Designing a minibinder against a bacterial NlpC/P60 domain-containing protein

The target, a bacterial NlpC/P60 domain-containing protein: MDRLIGIPWGSGNPPEEADCLSLAIYAQEVLWGRKVDLGDIDTCWHDKDLREFSHNILEIIPQFCDEVKEFKVGDMATVETIGYCHVLTLVEEGIVLHTGLNSASRISRYRPLKGIRFWRIRG

The starting binder, 87 residues long: SLEEKREKFIKEVKSDIPQLAEKLEDLVKNDPELTKEEIAEEAEDFKNYVKFKANHELKGDPKKDKILEPLLEETDAVANKYKAALN

Here is the predicted structure of the unmutated complex.
């Protein structure tokens, strides 16, 4: 868990930098040993328009996840926040790992969010 | 033009601020454990989004900070309204 906290927002790779999607993918490896094979998909979208970044998240996640109805430990979630799509990881009951623009990775209490969708890694 | 970029940025952020208000209202109504600190977190995340957008869309603009200041103040005003609603 310590490796996942305080990673600055950026287009580089974890653990040096992460965006909300690359943080979520890194958390899968660190916490549960799940390696996500994205092939040739570039997940580093720091310099792109935020709408384009959000669209790419919603295209990428279904390639390695199934959408599910219940948010369980180990799952990811997407929520369309103001201006961009945000990605969360449930790391403990009621506790999510996430990051934010111009900020760093942290944990927060899971809060009921309108439009949230839950994603589970295949296999 | 520079002035067109400024006008577009301001218009888009001003349209985003009511969305923050709607999000906070939904949280106040639907989350009985919501705290003032969590409202402050949401406002801070929104302000970070606005600053990021300004750095991208108003890159090199000498008036960037002057344009930002009232939008960030408006954001704080929205957050303060919903913090007060928790009492």
């Amino acid at each position: 868990m310590d490796r996942l906290i305080g990673i600055p927002w950026g287009s580089g790779n974890p653990p040096e930098e992460a965006d909300c999607l690359s943080l979520a993918i890194y958390a899968q490896e660190v916490l549960w040993g799940r390696k996500v094979d994205l092939g040739d998909i570039d997940t580093c979208w720091h310099d792109k328009d935020l709408r384009e970044f959000s669209h790419n998240i919603l295209e990428i996640i279904p390639q390695f996840c199934d959408e599910v109805k219940e948010f369980k430990v180990g799952d990811m979630a997407t929520v369309e926040t103001i201006g961009y799509c945000h990605v969360l990881t449930l790391v403990e009951e009621g506790i999510v790992l996430h990051t934010g623009l111009n900020s760093a990775s942290r944990i927060s209490r899971y809060r009921p969010l309108k439009g949230i969708r839950f994603w589970r890694i295949r296999g | 033009s520079l002035e067109e970029k400024r006008e577009k940025f301001i218009k888009e952020v001003k349209s985003d601020i009511p969305q923050l208000a709607e999000k906070l209202e939904d949280l106040v109504k639907n989350d009985p454990e919501l705290t003032k600190e969590e409202i402050a977190e949401e406002a801070e995340d929104f302000k970070n989004y606005v600053k990021f957008k300004a750095n991208h869309e108003l890159k090199g603009d000498p008036k960037k900070d002057k344009i930002l200041e009232p939008l960030l103040e408006e954001t704080d005003a929205v957050a303060n309204k919903y913090k007060a609603a928790l009492n």

The site combines three target arginines, R106, R109 and R111, with a largely nonpolar patch around L50, I82, Y84 and L101. The binder meets it with two helices and the loop between them. Structures and outcomes alike come from computation, and nothing here is measured in an experiment.

Every replacement is in the binder. Each mutant is built on the running best, initially the starting design, and compared with it.

What happens with D to L at position 31, E to P at 42 and F to V at 46? Prediction: computed binding goes down sharply. The original residues reach target R109, R111 and I82 respectively, while the mutant has no reliable placement. Lost charges, a helix-breaking proline and a smaller hydrophobic group could each contribute.

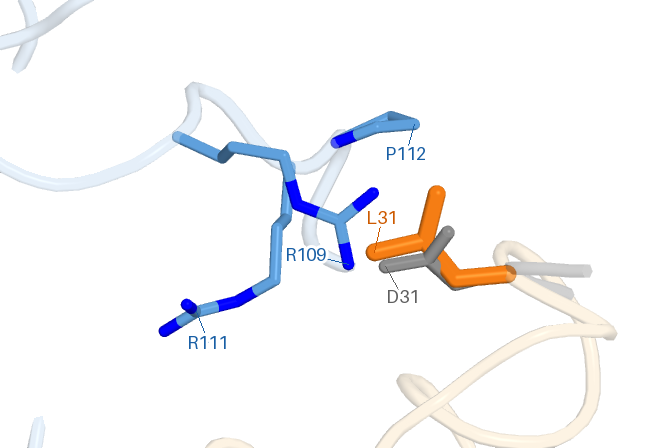
D to L at position 31 near target R109, R111 and P112, with the old side chain gray, the new one orange and target residues blue. Throughout, dashed lines are the polar contacts of just the one model drawn; the text follows the consensus of the predictions, so the two can differ.

What about F to L at position 52? Prediction: this destabilizes the complex. The phenyl ring lies against target L50, L101 and N102, whereas leucine loses L50. Binder N48 picks up L101, but the ring probably fills this patch better.

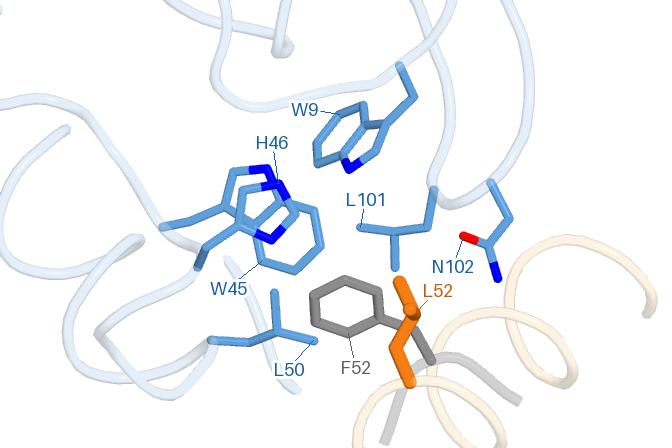
F to L at position 52, with target L50, L101 and N102 among the residues drawn.

How does E to W at position 41 fare? Prediction: it is a poorer binder. A salt bridge to target R111 gives way to a glancing contact. Binder E38 also loses its bridge to R111, and binder D45 its bridge to R106, suggesting that the bulky ring unsettles neighboring charge pairs.

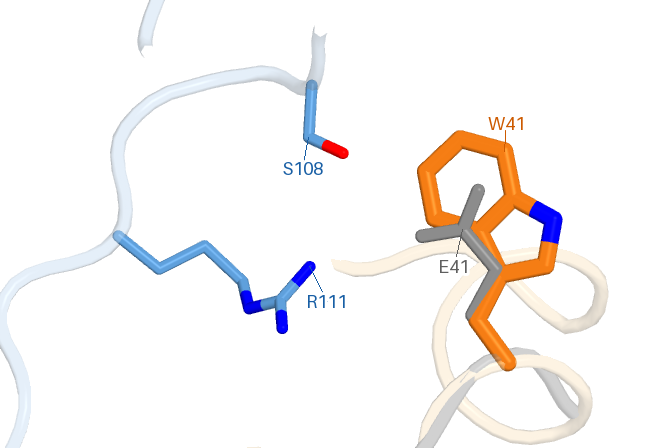
E to W at position 41 beside target S108 and R111.

What follows from D to F at position 16, E to I at 33 and F to I at 52? Prediction: computed binding goes down. Position 33 trades its salt bridge with target R109 for simple packing, while positions 16 and 52 keep their partners. Isoleucine may fit less snugly than the ring at 52, but no replacement is isolated.

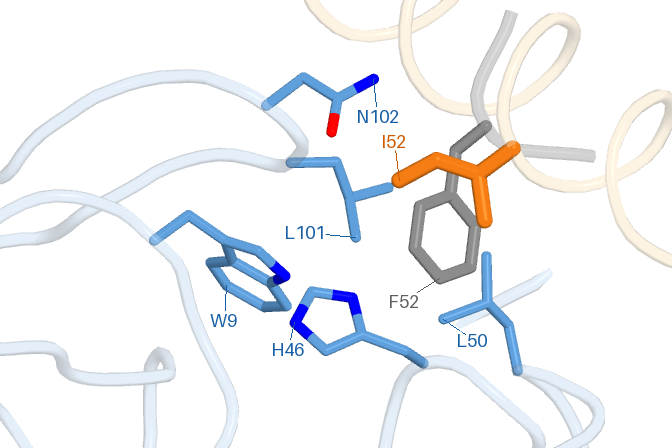
F to I at position 52, with target L50, L101 and N102 among the residues drawn.

Now take L to I at position 20, E to D at 22 and E to N at 38. What changes? Prediction: the complex is greatly destabilized. I20 still meets target I82, and D22 loses a faint contact with target K114. Neutral N38 offers a hydrogen bond to target R111 in place of bridges to R109 and R111. Binder E42 loses its R111 bridge too, although binder D31 gains one. Weaker charge pairing is a plausible cause.

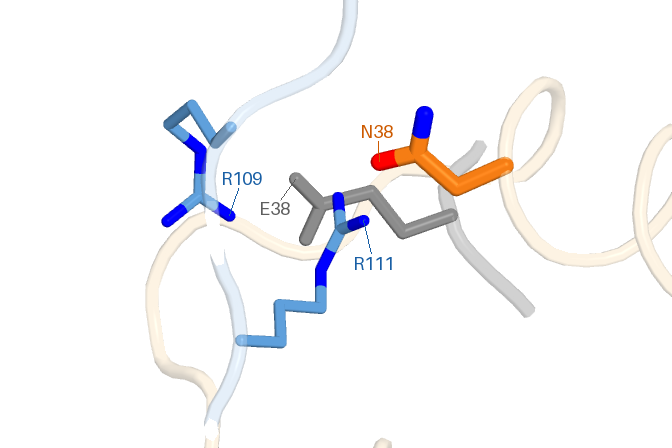
E to N at position 38 beside target R109 and R111.

What do D to M at position 31, E to Y at 38 and E to F at 42 do together? Prediction: they make a far poorer binder, with no trustworthy docked arrangement. All the original acids pair with target R109 or R111, and uncharged side chains presumably cannot stand in for them.

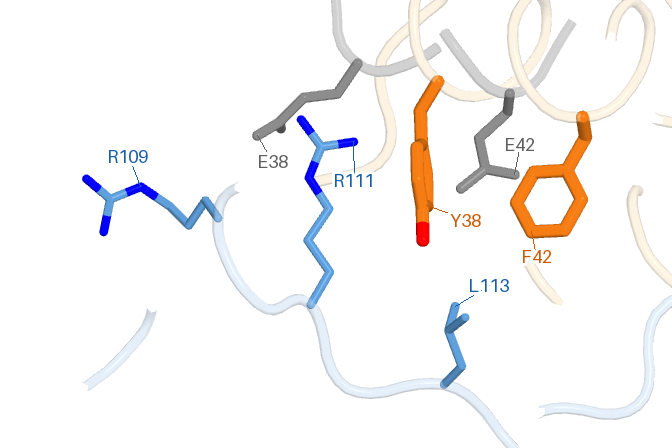
E to Y at position 38 and E to F at 42 near target R109, R111 and L113.

And E to Y at position 38, E to Q at 41 and N to Q at 48? Prediction: computed binding falls steeply. The mutant's position on the target is uncertain. It lacks acids that paired with target R111, a likelier cause than lengthening the amide that touched target N102.

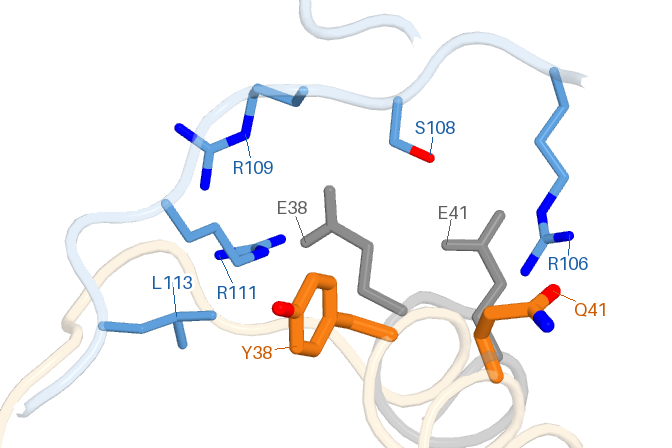
E to Y at position 38 and E to Q at 41 near target R106, S108, R109, R111 and L113.

What is the effect of L to W at position 20? Prediction: binding is about the same. Leucine rests against target I82, while tryptophan only grazes it, so the extra bulk apparently finds nothing to fill. The running best stays.

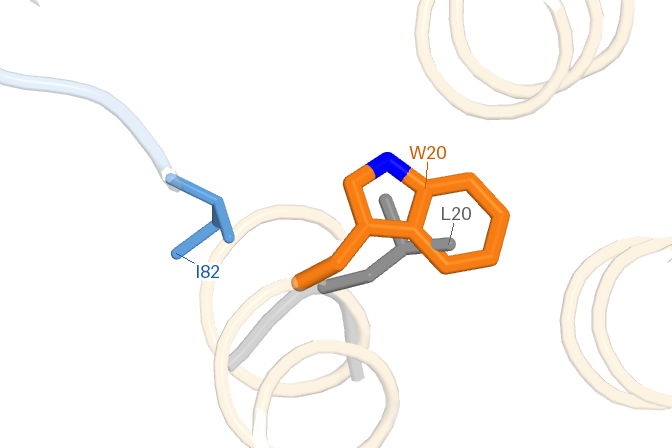
L to W at position 20 beside target I82.

How about D to S at position 31, K to V at 51 and F to M at 52? Prediction: the combination destabilizes the complex. S31 touches target R111 instead of bridging to R109, and V51 loses a marginal contact with target N102. M52 keeps target L101 but exchanges L50 and N102 for W45. Binder E38 and E42 also lose salt bridges, and new contacts along target residues 111 to 114 seem not to compensate.

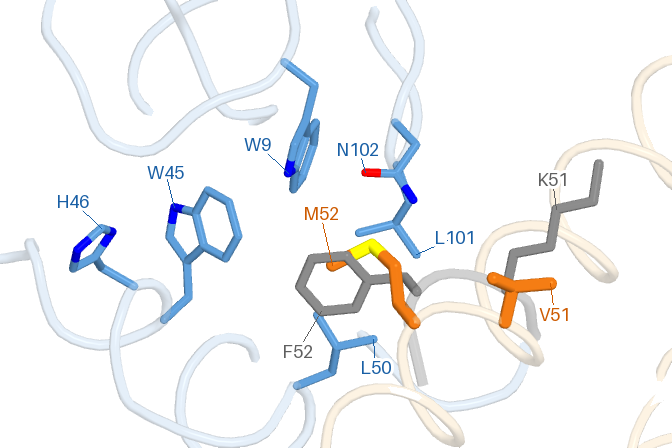
F to M at position 52 and K to V at 51, with target W45, L50, L101 and N102 among the residues drawn.

What comes of E to D at position 33? Prediction: computed binding holds level. The salt bridge to target R109 becomes a backbone hydrogen bond, and binder H56 gains contact with target D47. This bridge looks dispensable, but the replacement is not kept.

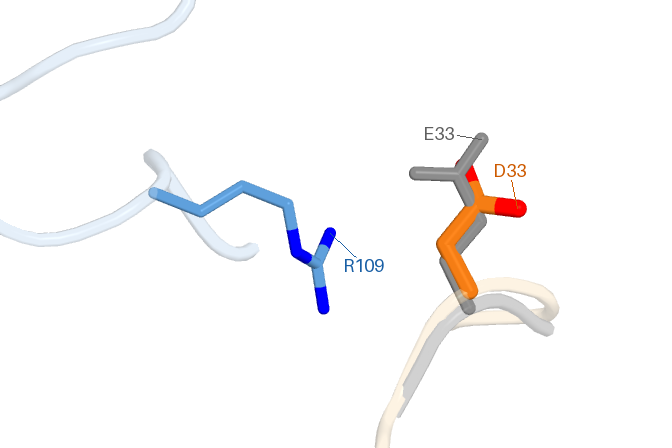
E to D at position 33 beside target R109.

What does E to V at position 22 do? Prediction: the complex is about as stable, and the running best stands. Glutamate only brushes target K114 and valine has no lasting contact, as fits a peripheral position. Binder N48 lets go of target N102 without evident cost.

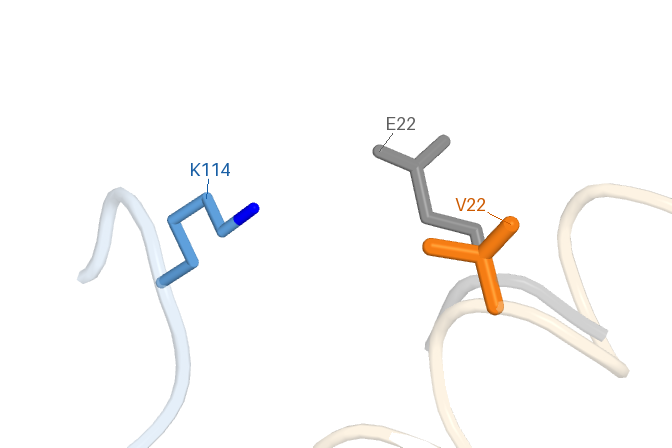
E to V at position 22 near target K114.

How does E to W at position 42 compare? Prediction: this mutant is a poorer binder. Tryptophan leans on target L113 but gives up the bridge to R111. Although binder D31 gains a bridge to that arginine, charge seems more useful at 42 than nonpolar surface.

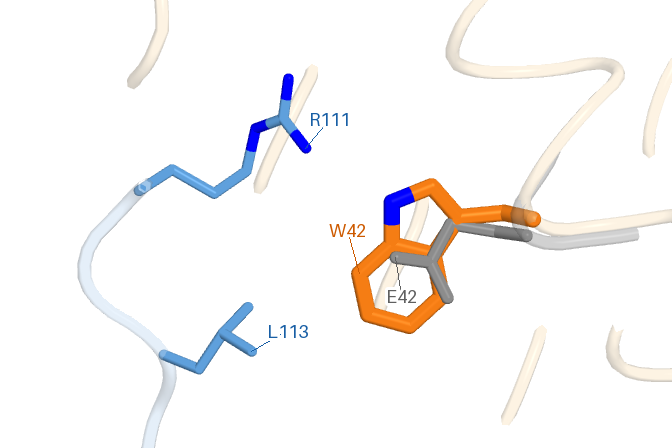
E to W at position 42 beside target R111 and L113.

What if D to Q at position 31, E to Q at 38 and E to V at 41 are combined? Prediction: they strongly destabilize the complex, leaving no dependable binding geometry. Glutamine can form hydrogen bonds but carries no charge, and valine offers neither, which probably leaves target R109 and R111 short of partners.

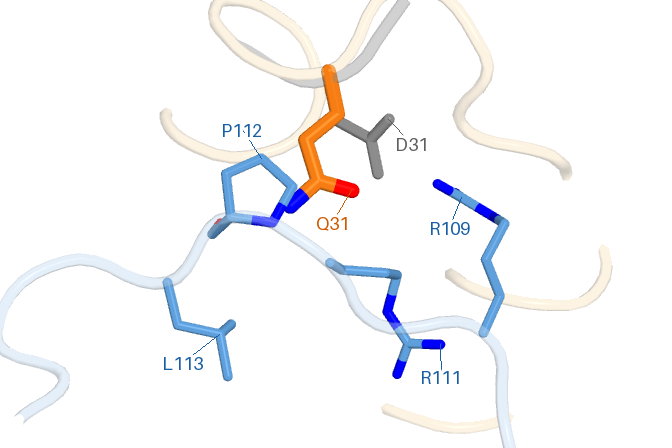
D to Q at position 31, overlaid on the earlier design's pose, near target R109, R111, P112 and L113.

Where does L to F at position 27 lead? Prediction: binding is essentially unchanged, so leucine stays. The ring turns light touches on target R111 and L113 into fuller packing, while binder D31 shifts from target P112 to R111. More contact need not bring a computed gain.

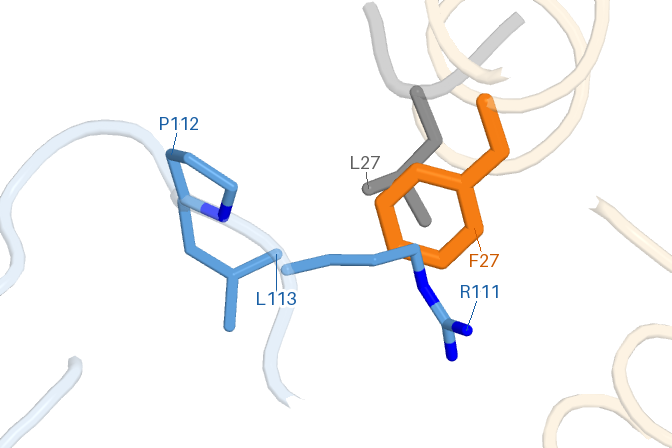
L to F at position 27 beside target R111, P112 and L113.

What happens with E to D at position 38? Prediction: computed binding goes up, and this becomes the running best. Aspartate keeps the bridges to target R109 and R111. Binder E42 adds packing against R111, while binder N48 leaves target N102. The shorter acid may seat the arginines more favorably, though the contacts differ little.

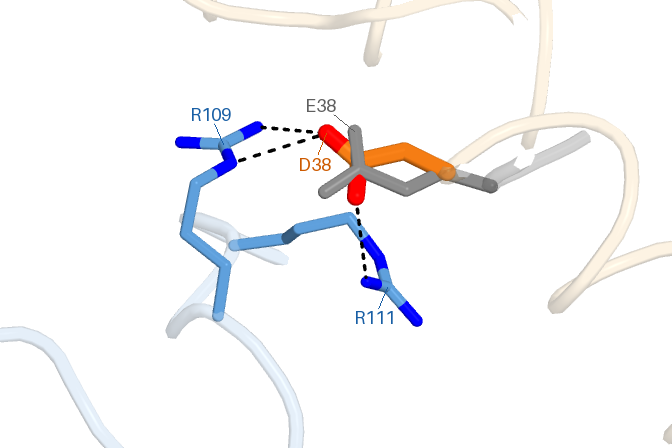
E to D at position 38 beside target R109 and R111.

From there, what about D to W at position 38? Prediction: it is a much poorer binder. Tryptophan lies against target R111 but forms no salt bridge. Binder K23 loses its hydrogen bond to target T81, and binder L27 its packing with target R111 and L113. Lost charge and added bulk probably both matter.

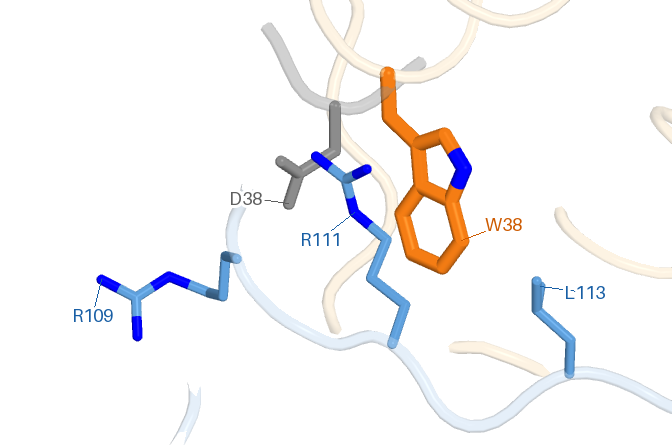
D to W at position 38 near target R109, R111 and L113.

How do D to E at position 16, E to K at 33 and H to K at 56 fare? Prediction: together they stabilize the complex, and all are carried forward. E16 still meets target I82, and K33 only skims target R109, giving up the bridge. K56 donates a hydrogen bond to the backbone of target K48, where histidine had no consistent contact. That bond may help, but the credit cannot be assigned.

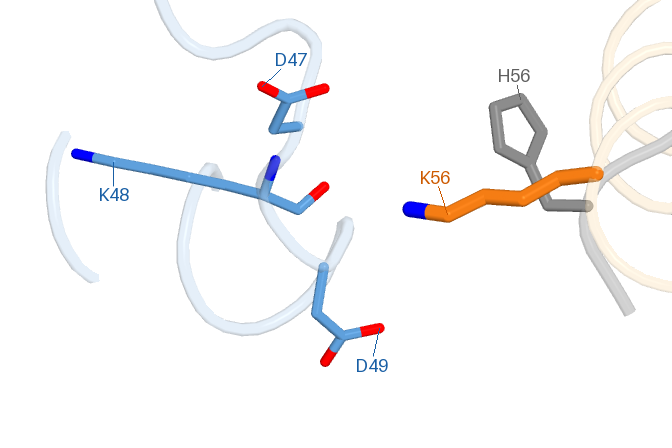
H to K at position 56 near target D47, K48 and D49.

What results from K to E at position 51? Prediction: computed binding hardly moves, and lysine stays. Either side chain just brushes target N102, so charge here appears to matter little.

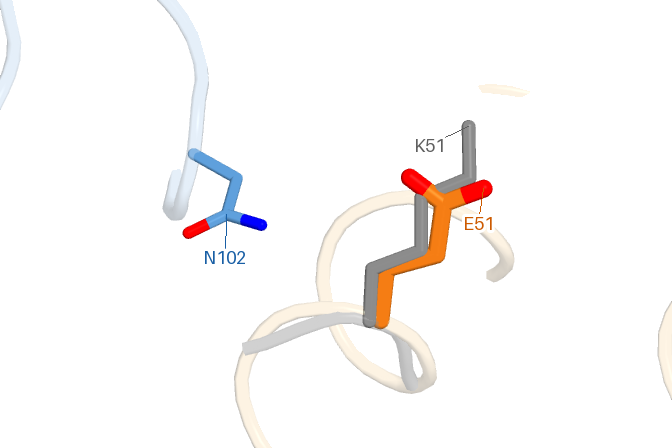
K to E at position 51 beside target N102.

The overall best carries D to E at position 16, E to K at 33, E to D at 38 and H to K at 56. It is a far better predicted binder than the start, with a confidently modelled interface.

Its sequence: SLEEKREKFIKEVKSEIPQLAEKLEDLVKNDPKLTKEDIAEEAEDFKNYVKFKANKELKGDPKKDKILEPLLEETDAVANKYKAALN

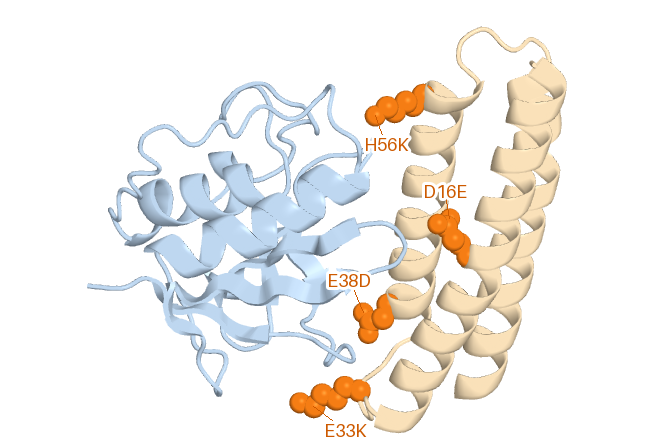
The final complex, with the target pale blue, the binder pale orange and side chains that differ from the start as orange spheres.

The predictions favor a cluster of binder acids facing the target's arginines. Position 38 does best as aspartate, bridging R109 and R111, and the glutamates at 41 and 42 add bridges to R111. Binder D31 and D45 pair with R109 and R106, although neither is tested alone. Position 33 does not need an acid.

On the nonpolar side, the models favor phenylalanine at binder position 52, against target L50 and L101. Binder F46 and Y49 cover target I82 and Y84 respectively, though their individual worth is untested, and a lysine at 56 reaches the backbone of target K48. The changes to avoid are neutral or bulky side chains at 38, 41 and 42, and smaller nonaromatic ones at 52. Larger rings at 20 or 27 and charge changes at 22 or 51 bring no predicted gain.